Target, the ATP-dependent Clp protease adapter protein ClpS from Nostocales: MSVETIEKRSTTRKLAPQYRVLLHNDDYNSMEYVVQVLMTTVPSITQPQAISIMMEAHTNGLALVITCAQEHAEFYCETLKSHGLSSTIEPDE

Starting binder, a 123-residue nanobody (VHH): QVQLQESGGGLVQPGGSLRLSCAASGDLSFIIETGWYRQAPGHQRELVAVKDFRGNTKYTESVKGRFTISRDNARKMVYLQMNSLKPEDTAVYYCNARKLRADGPELDYEDYWGQGTQVTVSS

A model of the two together, with the target as the first chain:
């Protein structure tokens, strides 16, 4: 055993850096399609939540889809874009 | 298509209570609001109580504190509990469901109505 004193680590559980996944307004895809893509891309989203996100994006130009770790946010954003939706991510301050 | 069937109307004395029920069937996807409207002879149909898909409620002022809208999603039922009824509450009560037309890119809505149930409040 090393003679190094095992310092008692003061651990504060830190969340991984968080990113907001955003959906932008869409004048081309049907609302049904947008809702379906949201639900299949982010499985935790229920239909009422997907409708709310879609309506917010339509009304205000932008809606929060989910806040999550960067790796997941990048995956969700790229998947939304691959289905023809407009999406970006940004750090959650 | 959405089908709505009301029940529970009738004759009641002032101060009495009634509970209206509305059974919904058909394609209930994209329904964003359900509720109750009423129409007295010679008047336009007016909002009584609505509940949106997020659970928010809205009541016309004259029924606040006396009427309560509730919803049972598992049974596909919407209810209106009407307490302290007054003669001015006399009307045909209609169940409504507002459905988002989701087949295009624009916000557009379609309303579905039941046949109505008569509520009569008289001494």
């Amino acid at each position: 055993m090393s003679v190094e004193t095992i310092e008692k680590r003061s651990t504060t559980r830190k969340l991984a850096p968080q990113y907001r996944v955003l959906l932008h307004n869409d004048d081309y895809n049907s609302m049904e399609y947008v809702v379906q893509v949201l639900m299949t891309t982010v499985p935790s989203i229920t239909q009422p939540q997907a409708i709310s996100i879609m309506m917010e994006a339509h009304t205000n130009g932008l809606a929060l889809v989910i806040t999550c770790a960067q790796e997941h946010a990048e995956f969700y954003c790229e998947t939304l874009k691959s289905h023809g939706l407009s999406s970006t991510i940004e750090p959650d301050e | 298509q959405v089908q709505l069937q009301e029940s529970g109307g009738g004759l009641v004395q002032p101060g009495g209570s009634l509970r209206l029920s509305c059974a919904a069937s058909g394609d209930l996807s994209f329904i964003i609001e359900t509720g109750w409207y009423r129409q007295a002879p010679g008047h336009q149909r007016e909002l009584v109580a609505v509940k949106d898909f997020r659970g928010n409620t809205k009541y016309t002022e004259s029924v606040k504190g006396r009427f309560t809208i509730s919803r049972d999603n598992a049974r596909k039922m919407v209810y209106l509990q009407m307490n302290s009824l007054k003669p001015e509450d006399t009307a045909v009560y209609y169940c409504n469901a507002r459905k988002l037309r989701a087949d295009g890119p624009e916000l557009d809505y379609e309303d579905y109505w039941g046949q109505g149930t008569q509520v009569t409040v008289s001494s």

The site on ClpS combines a loop, Asp27 to Ser30, with a helical surface. That surface offers hydrophobic side chains (Met31, Val35, Pro48, Ile51, Met54, Met55) alongside polar ones such as Glu32, Ser52 and His58. The nanobody engages it through all three binding loops, CDR1 to CDR3. Numbering is sequential along each chain.

Nothing here is measured: every structure and outcome is a computed prediction. Each mutant is built on, and compared with, the best design so far, called the template. Mutations are always in the binder.

## Mutant 1: positions 30 and 54

Phe30→Tyr alters a CDR1 ring resting on target Glu32, Val35 and Ile51, and Arg54→Lys replaces the CDR2 residue that hydrogen-bonds to target Ser52. The predicted binding outlook is strongly negative, so the starting design remains the template. The mutant cannot be placed reliably on ClpS. The added hydroxyl may suit this largely nonpolar patch poorly, but either mutation could be responsible.

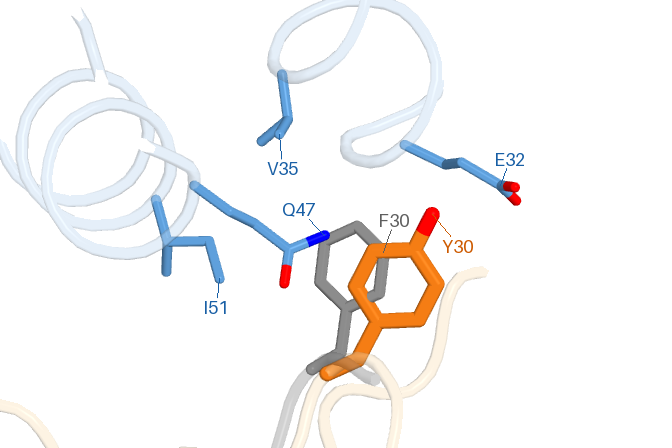
Phe30→Tyr laid onto the template's pose, with the old side chain gray, the new one orange, and target Glu32, Val35, Gln47 and Ile51 blue. Here and below, any dashes link polar atoms that lie close in one sampled model; the description keeps to bonds found in a majority of the models.

## Mutant 2: positions 30, 54, 106 and 108

Phe30→Trp and Arg54→Asp change the same two residues. In CDR3, Glu106→Arg replaces a residue grazing target Met31 and His58, and Asp108→Ser one with no consistent contact. Incorporating all four is predicted to boost affinity, and this becomes the template.

Trp30 keeps the phenylalanine's partners, the other new residues only brush ClpS, and binder Ala102 stops packing against target Met31. The larger ring may cover its patch better, though its contribution is not isolated.

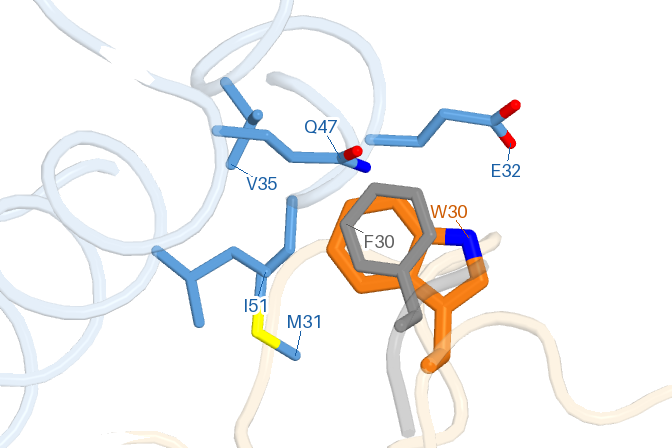
Phe30→Trp beside target Met31, Glu32, Val35 and Ile51.

## Mutant 3: position 109

Tyr109→Lys replaces a CDR3 ring lying against target Met55. Assuming the binder acquires it, the complex is expected to be far less stable, so Tyr109 stays. No dependable binding geometry emerges. Methionine pairs well with aromatic rings, and a flexible, charged lysine is probably a poor substitute.

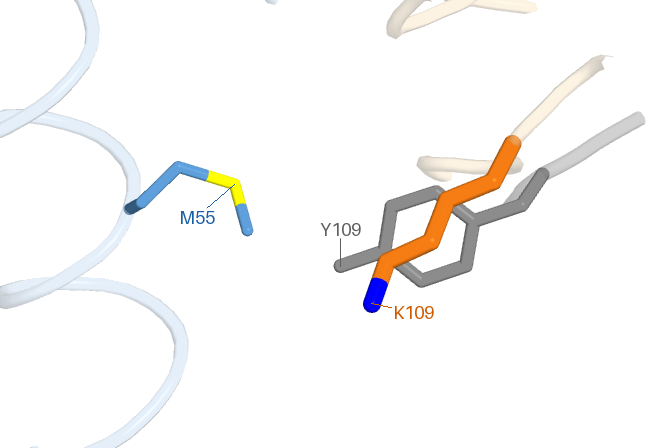
Tyr109→Lys beside target Met55.

## Mutant 4: positions 30, 53, 105 and 106

Trp30→Tyr changes the ring on target Glu32, Val35 and Ile51, and Phe53→Ile the CDR2 ring on target Pro48, Ile51, Ser52 and Met55. Pro105→Gly replaces a CDR3 residue that meets target Asp27 and Tyr28 and hydrogen-bonds through its backbone to His58. Arg106→Asp reverses a peripheral charge.

Predicted affinity for the target: sharply worsened. The template stands, and the mutant's placement is too uncertain to assign contacts. Smaller side chains and a more flexible CDR3 could both contribute.

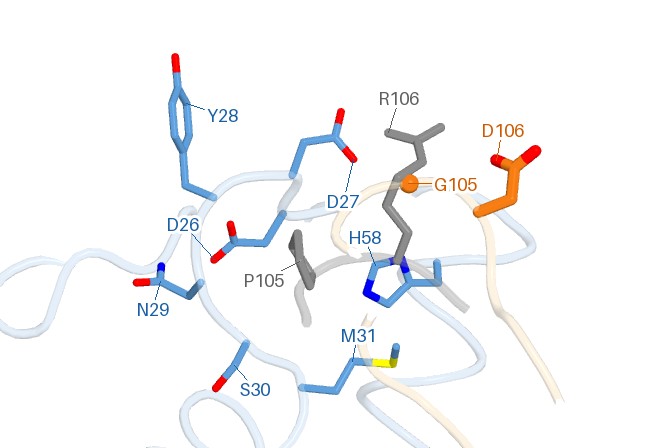
Pro105→Gly and Arg106→Asp laid onto the template's pose, near target Asp27, Tyr28, Met31 and His58.

## Mutant 5: position 53

Phe53→Leu removes the ring spanning target Pro48, Ile51, Ser52 and Met55. If we introduce it, the prediction is tighter binding, and it is carried forward.

Leu53 itself packs against target Ile51 alone. However, binder Ile32 and Leu100 now reach target Met55, and binder Asp54 hydrogen-bonds to target Ser52. The smaller, still hydrophobic side chain seems to let its neighbors settle closer.

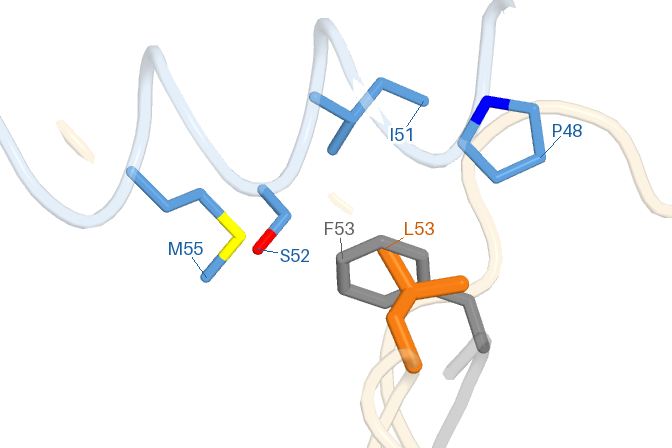
Phe53→Leu beside target Pro48, Ile51, Ser52 and Met55.

## Mutant 6: positions 54, 101, 102 and 104

Asp54→Phe replaces the partner of target Ser52, and Arg101→Phe a residue skimming target Met31. Ala102→Ser and Gly104→Tyr alter CDR3 residues that form backbone-to-backbone hydrogen bonds with Met31; the alanine also bonds to and rests on target Glu32.

The computed outlook is strongly negative, and none is kept. No convincing complex forms, possibly because a polar contact disappears while bulky rings crowd the backbone pairing.

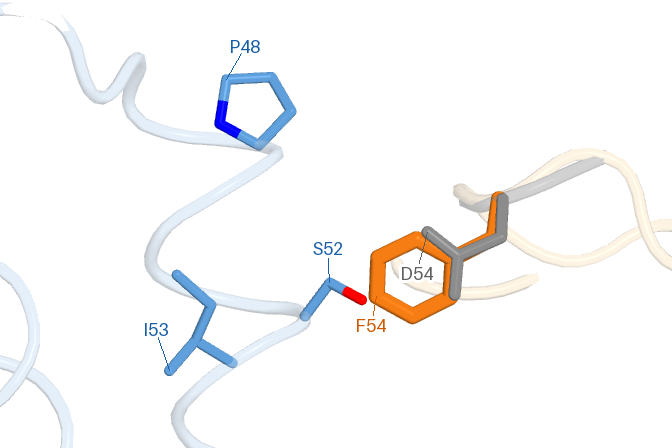
Asp54→Phe laid onto the template's pose, near target Pro48, Ser52 and Ile53.

## Mutant 7: positions 100 and 102

Leu100→Tyr enlarges the CDR3 residue on target Met31 and Met55, and Ala102→Arg the one held against the backbone of target Met31 and Glu32. Incorporating the pair is predicted to reduce affinity greatly, leaving the template unchanged. The binder has no well-defined position, which suggests that one or both side chains are too large here.

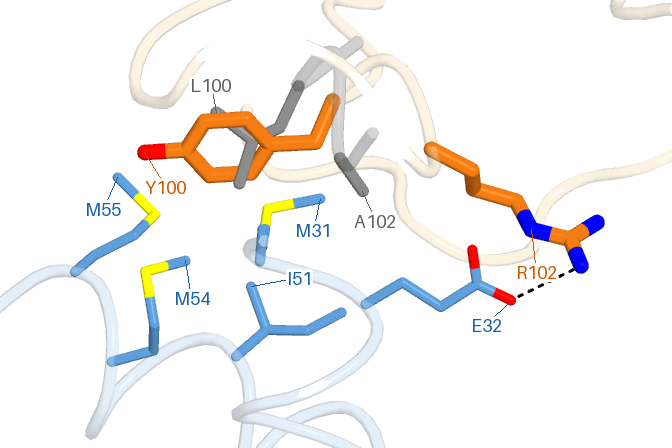
Leu100→Tyr and Ala102→Arg beside target Met31, Glu32 and Met55.

## Mutant 8: positions 32 and 104

Ile32→Trp enlarges a CDR1 contact with target Met55, and Gly104→Ser adds a side chain where the backbone bonds to target Met31. Assuming the binder acquires both, the modelled complex is more stable, and it becomes the template.

Both contacts persist. Binder Trp30 gains target Met31 and binder Leu53 gains target Pro48, while binder Ala102 loses its packing against target Glu32. A broad indole against methionine is a plausible benefit, but the serine may share the credit.

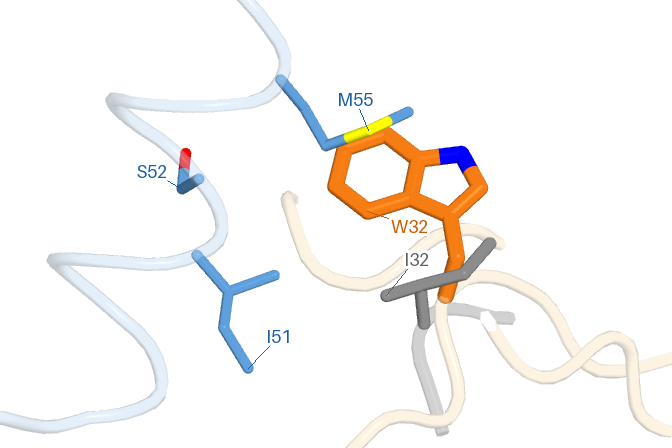
Ile32→Trp beside target Ile51, Ser52 and Met55.

## Mutant 9: positions 53 and 106

Leu53→Arg replaces the contact with target Pro48 and Ile51, and Arg106→Asn a glancing one with target Met31 and His58. Computed affinity: much worsened, so both are dropped. The mutant finds no reliable seat on ClpS. A charge facing two nonpolar residues is the likelier cause, although it is not tested alone.

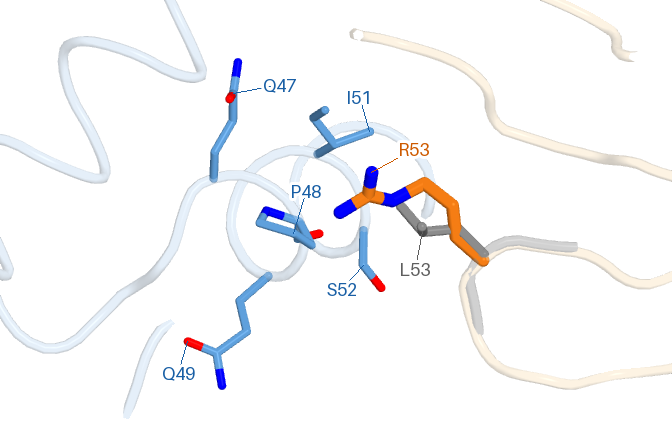
Leu53→Arg laid onto the template's pose, near target Pro48, Ile51 and Ser52.

## Mutant 10: positions 102 and 105

Ala102→Gly strips the methyl from the residue bonded to target Met31 and Glu32. Pro105→Arg replaces a proline now resting only on target Tyr28. If we introduce these, we expect much looser binding, and the template holds.

Gly102 merely grazes its two partners, without the backbone bonds, and Arg105 only brushes target Asp27. Both mutations add flexibility, which may cost the loop its binding shape.

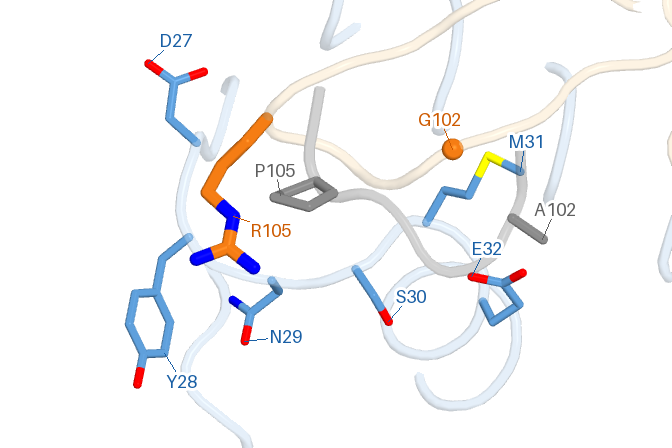
Pro105→Arg and Ala102→Gly beside target residues Asp27 to Glu32.

## Mutant 11: positions 30 and 102

Trp30→Val shrinks the side chain covering target Met31, Glu32, Val35 and Ile51, and Ala102→Glu puts an acid in the backbone-paired segment. The predicted outlook is strongly negative, and neither is adopted. The resulting geometry is uncertain. Valine probably leaves the patch underfilled, and the new glutamate may repel target Glu32.

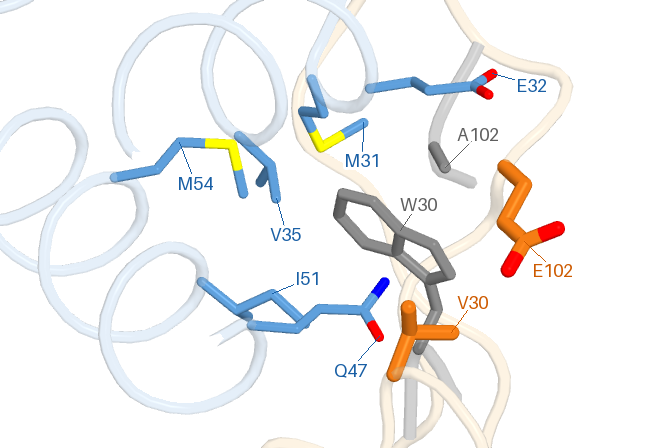
Trp30→Val and Ala102→Glu beside target Met31, Glu32, Val35 and Ile51.

## Mutant 12: positions 54, 100, 102 and 107

Asp54→Glu lengthens the partner of target Ser52, and Ala102→Gly trims the backbone-paired alanine. Leu100→Pro and Leu107→Phe replace CDR3 leucines on target Met31 and Met55, the latter also touching His58.

Incorporating the set is expected to cut affinity severely, so the template stays. No trustworthy arrangement results. Proline may distort CDR3, but four simultaneous mutations leave the cause open.

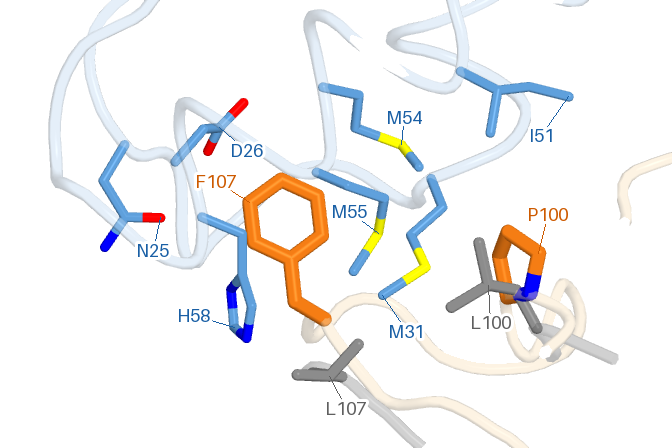
Leu107→Phe and Leu100→Pro beside target Met31, Met55 and His58.

## Mutant 13: positions 53, 100, 102 and 105

Leu53→Ile reshapes the contact with target Pro48 and Ile51, and Pro105→Tyr the one with target Tyr28. Leu100→Arg and Ala102→Arg replace the residues on the target's methionine pair and its backbone, respectively.

Assuming the binder acquires all four, the predicted complex is far less stable, and they are discarded. Its contacts cannot be read with confidence. Two long, charged side chains near target Met31 are plausible culprits.

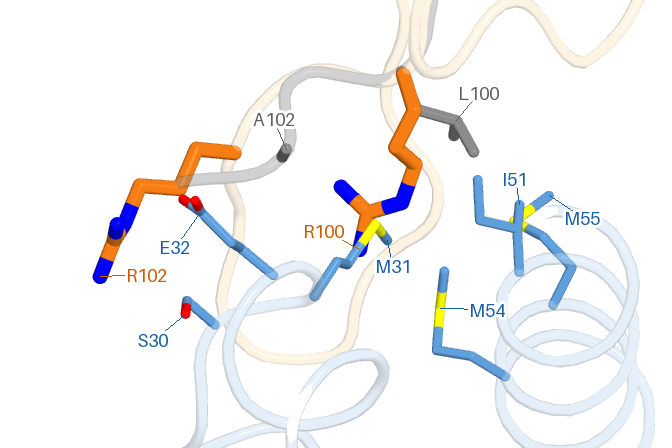
Ala102→Arg and Leu100→Arg laid onto the template's pose, near target Met31, Glu32 and Met55.

## Mutant 14: positions 30 and 54

Trp30→Gly removes the ring on target Met31, Glu32, Val35 and Ile51, and Asp54→Ser shortens the partner of target Ser52. Modelled affinity: greatly worsened, with the template retained. The binder no longer settles convincingly, probably because it loses so much nonpolar surface, though the serine may contribute.

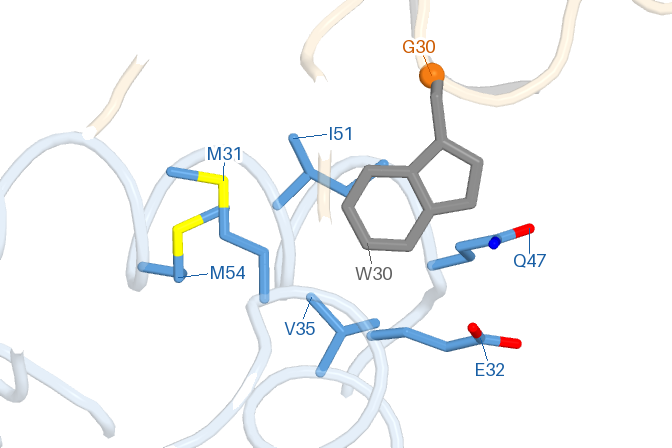
Trp30→Gly laid onto the template's pose, near target Met31, Glu32, Val35 and Ile51.

## Mutant 15: positions 105 and 107

Pro105→Ile replaces the contact with target Tyr28, and Leu107→Ile the one with target Met31, Met55 and His58. If we introduce both, predicted binding is tighter, and this becomes the template.

Ile105 lies along target Asp27, Tyr28 and Asn29, while Ile107 keeps Met55 and His58 but gives up Met31. Broader coverage of the target loop may outweigh that loss, though neither mutation is tested separately.

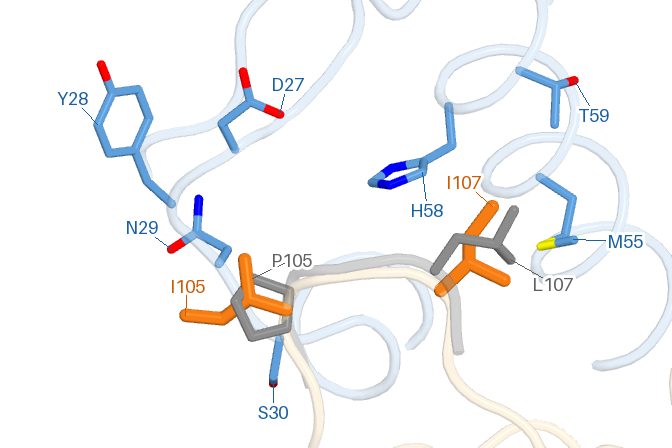
Pro105→Ile and Leu107→Ile beside target Asp27, Tyr28, Asn29, Met55 and His58.

## Mutant 16: position 105

Ile105→Val takes one carbon from the side chain along target Asp27, Tyr28 and Asn29. The computed binding outlook is about neutral, and the template keeps isoleucine. Valine holds the same partners and adds a backbone hydrogen bond to target His58. Either branched side chain appears sufficient, and the extra bond brings no evident net gain.

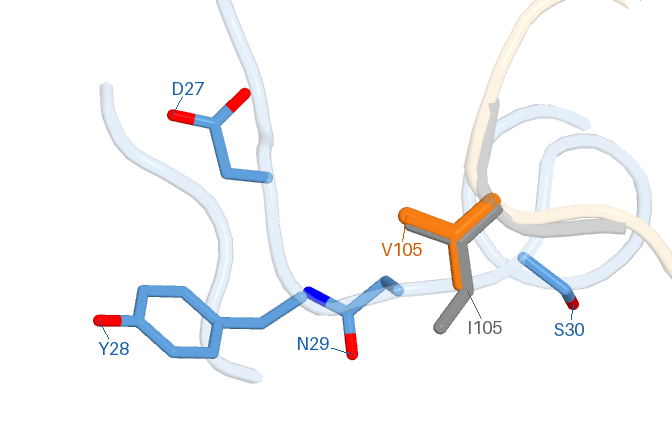
Ile105→Val beside target Asp27, Tyr28, Asn29 and Ser30.

## Mutant 17: positions 30, 100, 103 and 104

Trp30→Met replaces the ring over the patch around target Val35, and Leu100→Tyr the leucine on target Met31 and Met55. Asp103→Glu extends a residue skimming target Ser30 and Glu32, and Ser104→Gly reverts one bonded to the Met31 backbone.

Incorporating these is predicted to reduce affinity steeply, and none carries forward. No credible binding mode appears. Tyr100 also features in mutant 7, which makes it a suspect, as is the lost tryptophan ring.

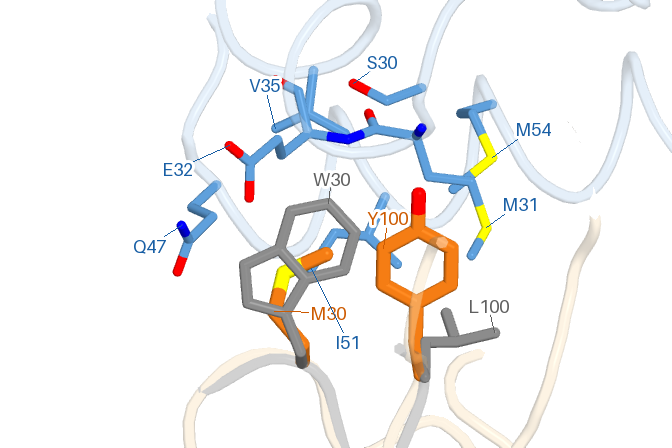
Trp30→Met and Leu100→Tyr laid onto the template's pose, near target Met31, Glu32, Val35 and Ile51.

## Mutant 18: positions 100 and 107

Leu100→Ile shifts the branch point of the side chain on target Met31 and Met55, and Ile107→Gly deletes the one on target Met55 and His58. Assuming the binder acquires both, the complex is expected to be much less stable, so the template stands.

Ile100 retains only Met55, and Gly107 scarcely reaches ClpS. Binder Ile105 loses target Asn29, while binder Arg106 gains a backbone hydrogen bond to target His58. That bond apparently cannot make up for the lost packing.

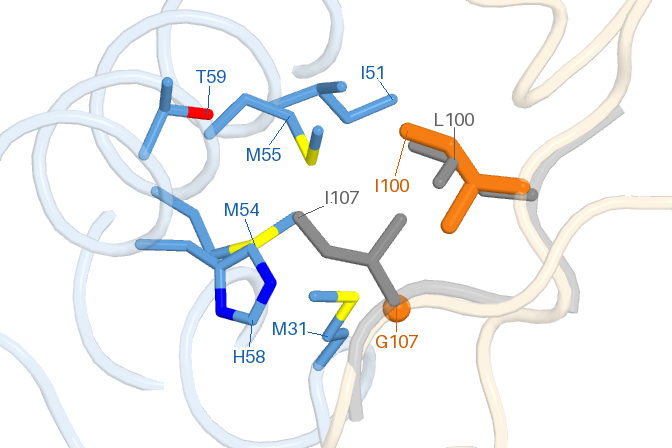
Leu100→Ile and Ile107→Gly beside target Met31, Met55 and His58.

## The resulting design

The best design overall is mutant 15: QVQLQESGGGLVQPGGSLRLSCAASGDLSWIWETGWYRQAPGHQRELVAVKDLDGNTKYTESVKGRFTISRDNARKMVYLQMNSLKPEDTAVYYCNARKLRADSIRISYEDYWGQGTQVTVSS

It carries Phe30→Trp, Ile32→Trp, Phe53→Leu, Arg54→Asp, Gly104→Ser, Pro105→Ile, Glu106→Arg, Leu107→Ile and Asp108→Ser. It is predicted to bind far better than the starting design, with a confidently modelled interface.

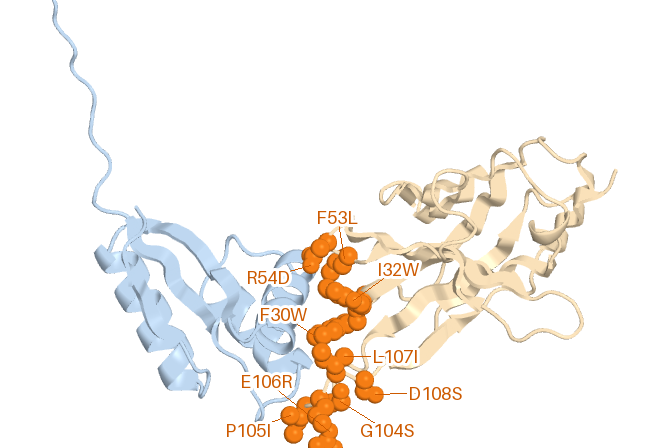
The whole final complex, with ClpS pale blue, the binder pale orange, and side chains that differ from the start as orange spheres.

## What ClpS wants from a binder

The predictions favor closely fitted hydrophobic coverage of the helical surface. In CDR1, that means tryptophan at position 30, over target Met31, Glu32, Val35 and Ile51, and at position 32, against target Met55. In CDR2, leucine is preferred to phenylalanine at position 53, facing target Pro48 and Ile51, while binder Asp54 supplies a hydrogen bond to target Ser52.

In CDR3, they favor small residues, Ala102 and Ser104, where the binder's backbone pairs with that of target Met31 and Glu32. Aliphatic side chains flank them: Leu100 on target Met31 and Met55, isoleucine or valine at 105 along target Asp27 to Asn29, and Ile107 on target Met55 and His58. Binder Tyr109 is worth keeping, since lysine there is enough to cause a large predicted loss.

The predictions disfavor a small residue at binder position 30, arginine at 53, bulky or charged replacements at 100 and 102, and glycine at 102, 105 or 107. These cautions all come from combined mutations, so they are less certain than the single-mutation findings of leucine at 53, valine at 105 and lysine at 109.